Target, a helix-turn-helix transcriptional regulator from Actinomycetes (possibly a single domain of it): MDESSPTKRGAHFTTPSLGELFREARRSAGLSAQSVAEASGLSIDTVRSIESGRTVSPAFTTVARLASVLEMSLDRMSEAAQVDERDS

Starting binder, a nanobody: QVQLVESGGGLVQPGGSLRLSCAASGSIDFIYTMGWYRQAPGEQRESVASMNPVGSTKYADSVKGRFTISRDNAKNTVALQMNSLKPEDTAVYYCHADIETPSGDGDYWGQGTQVTVSS

Predicted structure:
Amino acid sequence: MDESSPTKRGAHFTTPSLGELFREARRSAGLSAQSVAEASGLSIDTVRSIESGRTVSPAFTTVARLASVLEMSLDRMSEAAQVDERDS
Amino acid sequence: QVQLVESGGGLVQPGGSLRLSCAASGSIDFIYTMGWYRQAPGEQRESVASMNPVGSTKYADSVKGRFTISRDNAKNTVALQMNSLKPEDTAVYYCHADIETPSGDGDYWGQGTQVTVSS
Repeated sequence: MDESSPTKRGAHFTTPSLGELFREARRSAGLSAQSVAEASGLSIDTVRSIESGRTVSPAFTTVARLASVLEMSLDRMSEAAQVDERDS
Repeated sequence: QVQLVESGGGLVQPGGSLRLSCAASGSIDFIYTMGWYRQAPGEQRESVASMNPVGSTKYADSVKGRFTISRDNAKNTVALQMNSLKPEDTAVYYCHADIETPSGDGDYWGQGTQVTVSS
């Protein structure tokens, strides 16, 4: 149990996956899945598949379109993409 | 319109088990994450376990190996199997779901079910 170890146990919250990041960004913006799909040129099923985690590694152009519509941070997206690769 | 109904709480001895269940009903277009939070008296509500629609799970460190979340997408239900219960697991447990509805997206919560672990 030794509590004193300076390990990675200090990470209290996990880094969100890419889908979770998109989901939270869309919800925070108050935008419907339909409106984001239309603005990004994607189908609503594509938006849902990315946000739900069914599409783990979407194409870069798909990510770029969603990120542009949702005004998302590149640093956060890069960090989240690494989480998805690690868990697969 | 959207309602989450929980069941399965109660009083149990240390080392015992309980199974919580929750069903979402109403005008639902899509359910993203479903999960469980808990809140003990005087503490903030904390995430316990969650599962996305494709079965990817997250657990609080304090419950890993003891709690198992499961989900039935066809029935819009989520369950939490709680084994090896400890007094520190005593809390009100809330079902949570991240739901897309025709009127917009939102967080939905059950009314809570008490879990008490005491000798």

The site centers on a helical, arginine-rich surface of the target. The binder's acidic CDR3 residues D98, E100, D105 and D107 face target R23, R26, R27 and R48. In CDR1, F30 and Y32 lie against the target around R48 and S52, while CDR2 reaches target S52, G53, R54 and E20. Numbering is sequential along each chain, with no antibody scheme applied. No binder here has been made or assayed, and all structures and binding effects are predictions. Each candidate is built on, and compared with, the best design so far, called the working design.

For Y32W/N52K, the predicted result is a setback. Binder Y32 sits among target R23, R48, E51 and S52 and hydrogen-bonds to R26 and E51, while binder N52 bonds to the target S52 backbone. The candidate has no reliable pose. Losing the tyrosine hydroxyl may matter, but the effects of the replacements cannot be separated.

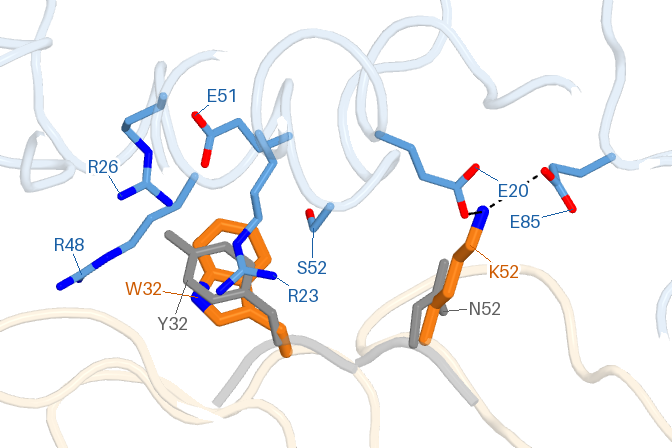
Y32W/N52K near target R26, E51 and S52, with old side chains gray, new ones orange and target residues blue. Here and below, any dashes link polar atoms that lie close in one sampled model; some don't hold up in repeat predictions, and the text doesn't count them.

Variant K58H/G106Y shows a computed loss in affinity. Binder K58 forms a salt bridge with target E20, and G106 only grazes target R27. No dependable pose emerges. The shorter, mostly neutral histidine is probably a poor partner for E20, though the added tyrosine could also contribute.

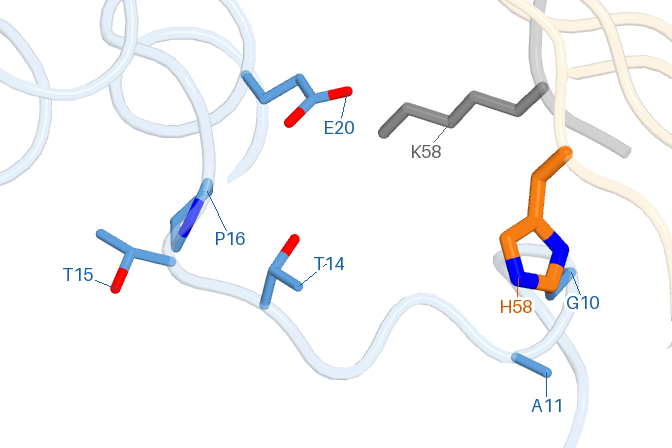
K58H near target T14, T15 and E20.

N52S/D98F is predicted to yield a looser binder. Phenylalanine cannot reproduce the salt bridges from binder D98 to target R23 and R27, and serine may not reach the target backbone as N52 does. With the pose uncertain, either could be responsible.

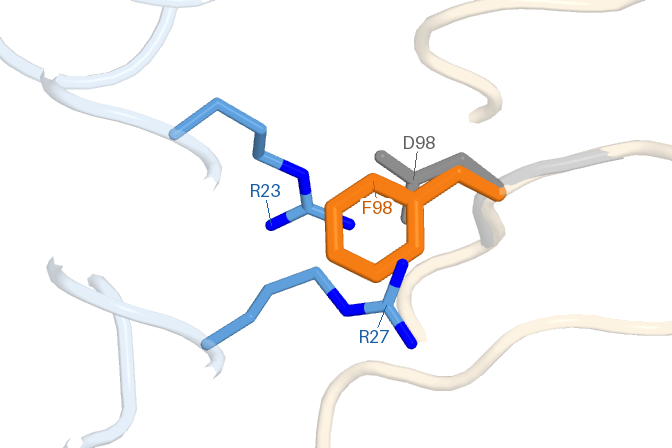
D98F laid onto the earlier pose, with target R23 and R27.

E100W/D105A is strongly unfavorable for modelled binding, and the candidate cannot be placed with confidence. It removes the carboxylates that pair binder E100 with target R48 and binder D105 with target R23 and R26, plausibly leaving these arginines short of countercharge.

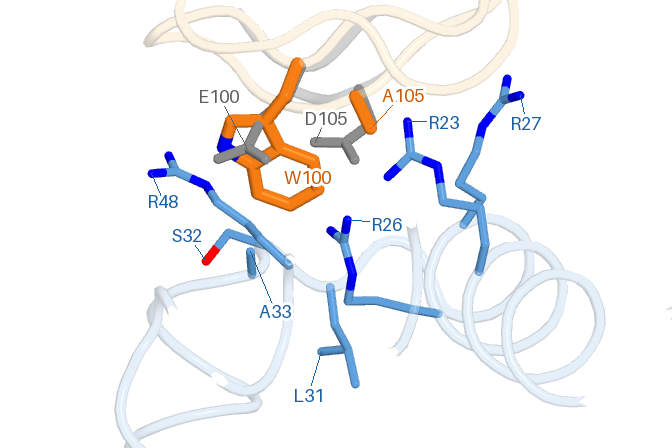
E100W/D105A laid onto the earlier pose, with target R23, R26 and R48.

Within the binder, N52Q leaves predicted affinity about the same. The pose shifts, and the longer amide gives up the hydrogen bond to the target S52 backbone, merely brushing target E20. That bond appears dispensable. The starting sequence remains the working design.

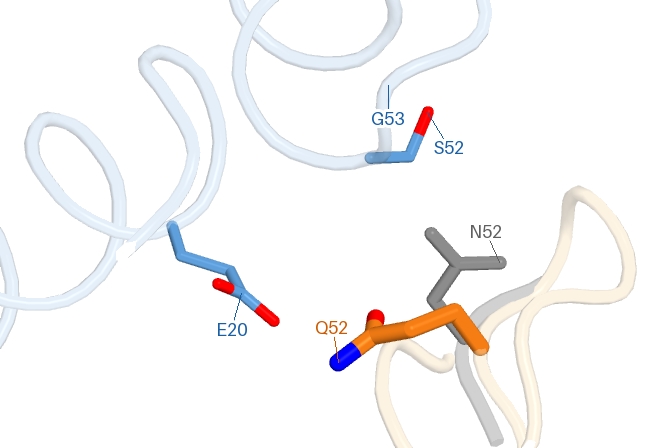
N52Q near target E20, S52 and G53.

For V54G/S56L, the computed binding call is an improvement, and both replacements are carried forward. Binder V54 rests against target G53 and R54; in the shifted pose, glycine instead makes a backbone-to-backbone hydrogen bond with target S52. Binder position 56, previously without steady contact, now lightly touches target S17, E20 and D84. Binder E100 gains a salt bridge to target R26, while N52 loses its backbone bond. Glycine may let CDR2 approach more closely, although its contribution is not isolated.

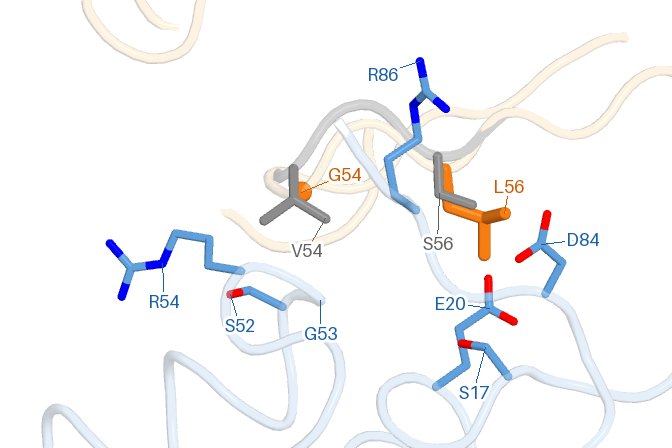
V54G/S56L near target S17, E20, S52 and R54, with the old binder laid onto the new pose.

The predicted result for D29L/G55I is a major setback. Binder D29 only skims target R48, and G55 has no steady contact, so the contacts do not explain why the pose becomes unreliable. Lost negative charge or an altered CDR2 conformation could be involved.

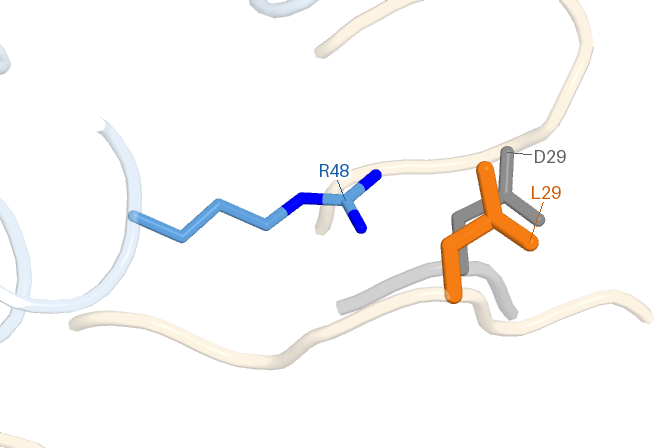
D29L laid onto the earlier pose, with target R48.

Variant D107M shows a large computed loss in affinity, with no trustworthy pose. Neutral methionine cannot maintain the salt bridge from binder D107 to target R27. As this is the only replacement, the result suggests that the aspartate matters even though binder D98 engages the same arginine.

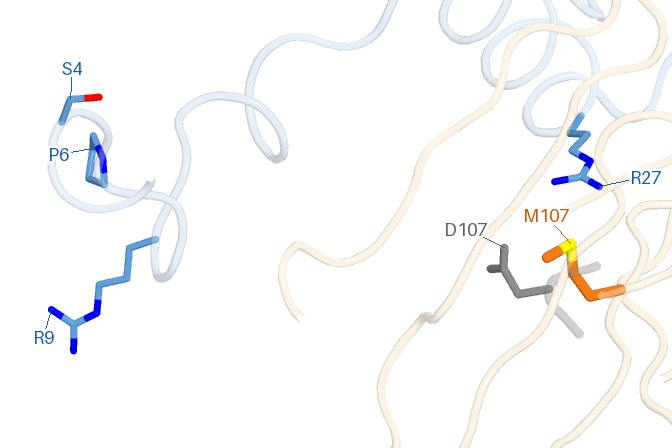
D107M near target R9 and R27.

K58R is predicted to yield a tighter binder and enters the working design. Arginine keeps the salt bridge to target E20 and adds hydrogen bonds to target T14 and the T15 backbone. Its broad guanidinium group, richer in donors than the lysine amine, appears able to engage the helix and the neighboring loop together.

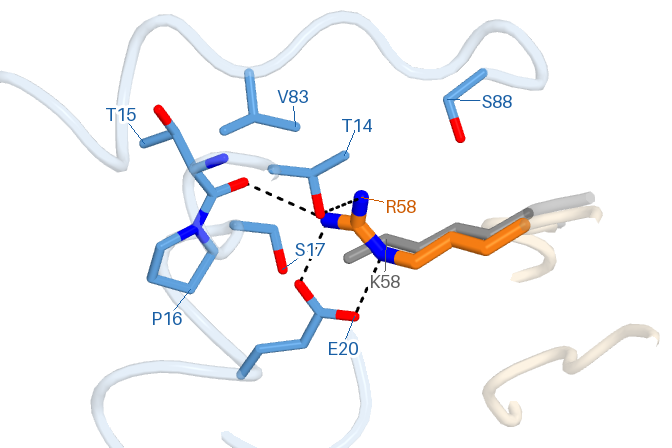
K58R near target T14, T15 and E20.

D98E is strongly unfavorable for modelled binding. Glutamate retains the salt bridge to target R23 but loses the one to R27. Binder E100 also loses its bridge to target R26, and D105 no longer lies closely against R23; a new contact between binder N52 and target S52 does not compensate. Since the charge is unchanged, the extra methylene probably disturbs the geometry of the network.

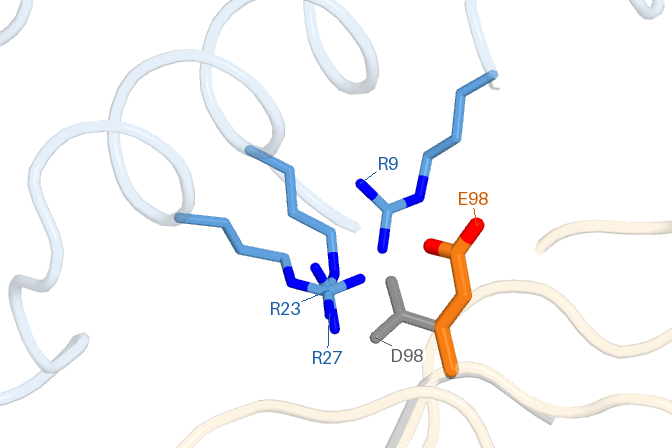
D98E near target R23 and R27.

Within the binder, Y32M/D98P sharply decreases predicted affinity and leaves the pose unresolved. Methionine lacks the ring and hydroxyl with which Y32 engages target R23, R26, E51 and S52. Proline removes the charge facing target R23 and R27 and restricts the CDR3 backbone. Either change could account for the decline.

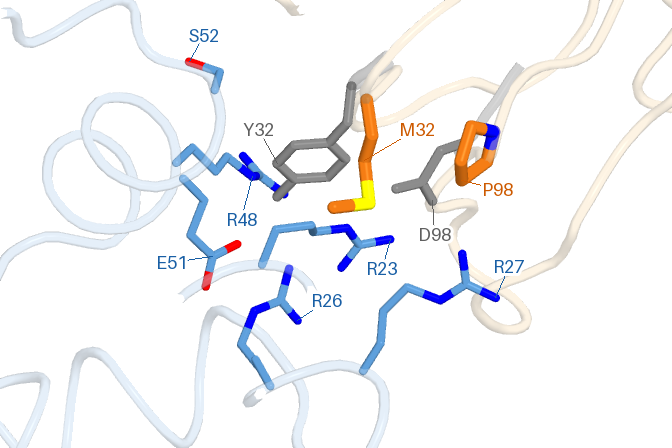
Y32M/D98P laid onto the earlier pose, with target R23, R26, R27 and E51.

For F30G/D98Y, the computed call is much weaker binding, without a credible pose. Glycine removes the ring that covers target R48 and S52, and tyrosine cannot form the salt bridges of binder D98. The result fits a need for aspartate at 98, but says little about position 30 alone.

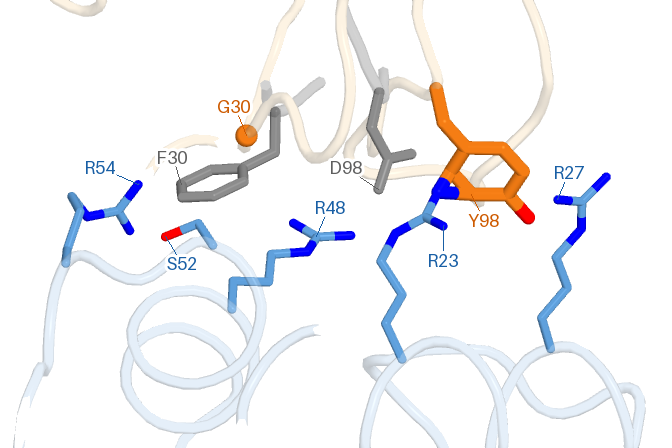
F30G/D98Y near target R23, R27, R48 and S52.

The predicted result for Y59Q is a neutral change, and it is not adopted. Binder Y59 has no steady target contact, and glutamine makes only a glancing one with the target's terminal S88, consistent with a peripheral position.

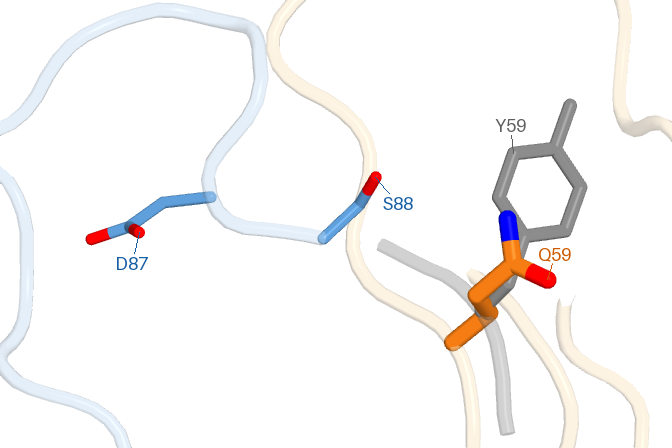
Y59Q near target D87 and S88.

Variant D105Y shows a large computed loss in affinity. Tyrosine abandons the salt bridges to target R23 and R26, lying instead against target R27 and G30 and hydrogen-bonding to the G30 and L31 backbone. Binder E100 gains a bridge to target R23 but loses R48, and binder R58 picks up target F13. These new contacts apparently do not make up for the lost charge pairing.

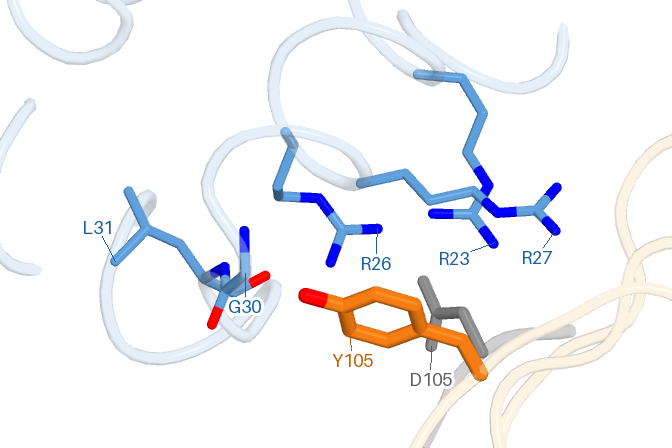
D105Y near target R23, R26, R27, G30 and L31.

F30W/P53Y is predicted to yield a tighter binder, and both replacements are kept. Tryptophan preserves the contacts of F30 with target R48 and S52, extends to R54 and hydrogen-bonds to S52. Binder Y53 lies against target S52 and R54 as proline does, and adds a backbone-to-backbone bond with S52. Binder Y32 gains contact with target R48 but loses its bond to E51, and binder N52 settles against target S52. Large rings suit the flat guanidinium groups of arginines, and removing proline frees a backbone NH, so either replacement may contribute.

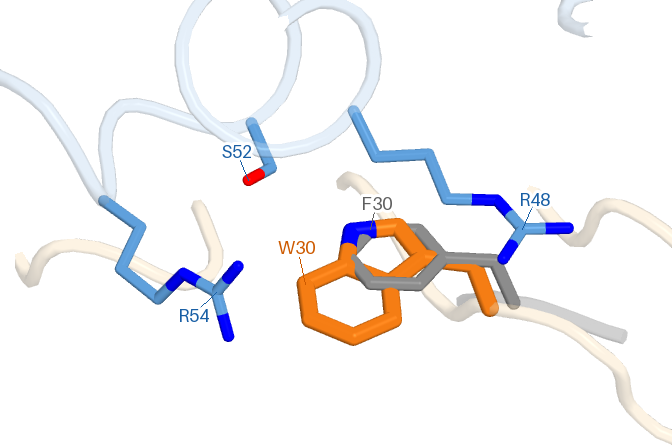
F30W near target R48, S52 and R54.

D105R is strongly unfavorable for modelled binding, and no reliable pose is found. It puts a positive charge where aspartate pairs with target R23 and R26. Repulsion is plausible, although the result with tyrosine suggests that losing the carboxylate is costly in itself.

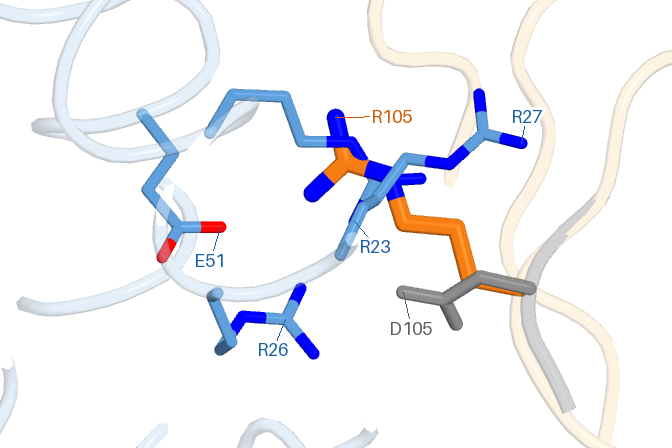
D105R laid onto the earlier pose, with target R23, R26 and R27.

Within the binder, Y32Q/D105L greatly decreases predicted affinity. Glutamine stays against target R23, E51 and S52 and bonds to the E51 backbone, but loses R26 and R48. Leucine touches target R23 and R27 without forming salt bridges. The pose shifts, and binder W30 loses target S52 and R54. New contacts from binder S47 to target F13, and from binder E100 to target R23 and the A33 backbone, do not offset this. Loss of D105 could suffice, so the cost of Y32Q is uncertain.

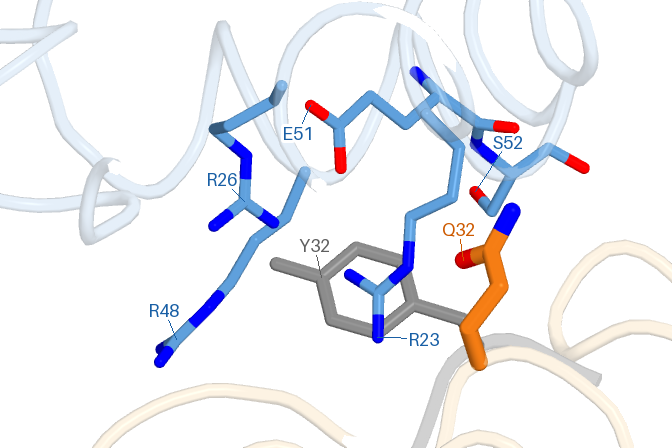
Y32Q near target R23, R26, E51 and S52.

For R58I, the computed call is much weaker binding, with the pose in doubt. Isoleucine can supply neither the salt bridge to target E20 nor the hydrogen bond to the T15 backbone. This position appears to need a long, positively charged donor.

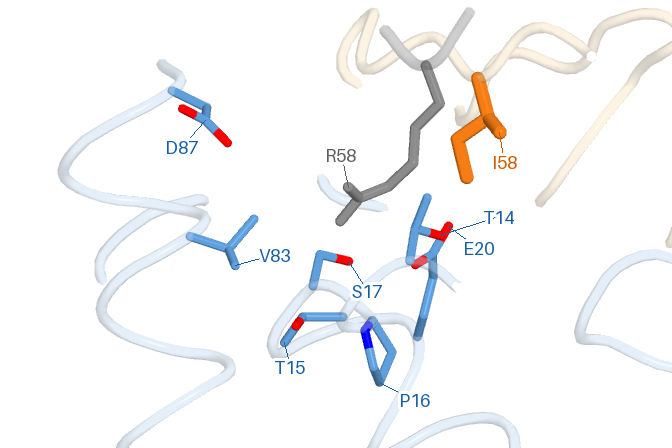
R58I near target T14, T15 and E20.

The predicted result for N52T is an improvement, and it is retained. Threonine leaves target S52 and rests against target E20. Binder G55 and T57 gain hydrogen bonds through their backbones to target D87, while binder W30 and Y53 lose theirs to target S52 and Y32 loses contact with R48. The compact, branched side chain may help CDR2 settle against the target's C-terminal tail.

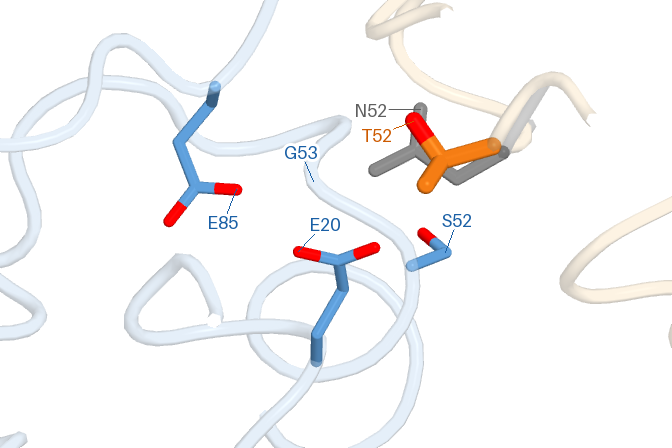
N52T near target E20, S52 and G53.

The best design overall carries F30W/N52T/P53Y/V54G/S56L/K58R. It has a confidently modelled interface and is predicted to bind far better than the starting nanobody.

Final sequence: QVQLVESGGGLVQPGGSLRLSCAASGSIDWIYTMGWYRQAPGEQRESVASMTYGGLTRYADSVKGRFTISRDNAKNTVALQMNSLKPEDTAVYYCHADIETPSGDGDYWGQGTQVTVSS

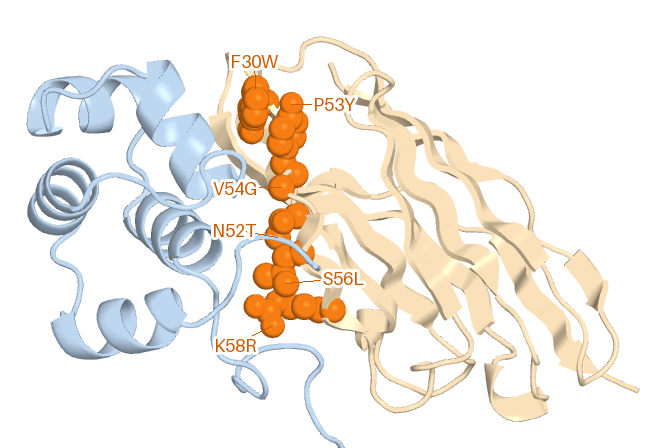
The final complex, with the target pale blue, the binder pale orange and side chains that differ from the start as orange spheres.

The predictions favor an acidic CDR3 against the target's arginines: binder D98 for R23 and R27, E100 for R26 and R48, D105 for R23 and R26, and D107 for R27. Neutral or positive side chains are best avoided there, and at 98 even glutamate fares badly. Binder position 58 favors arginine, which links target E20 to the T14–T15 loop; a hydrophobic residue such as isoleucine should be avoided.

Around target R48, S52 and R54, the predictions favor aromatic residues, with binder W30 and Y53 supported as a pair. Binder Y32 is best retained for its contacts with target R23, R26, E51 and S52, though it is never replaced alone. CDR2 favors threonine at 52 and glycine at 54, the latter introduced together with L56, in an arrangement where the binder backbone hydrogen-bonds to target S52 and D87. Overall, modelled affinity improves when CDR1 and CDR2 are refined and the CDR3 charges stay in place.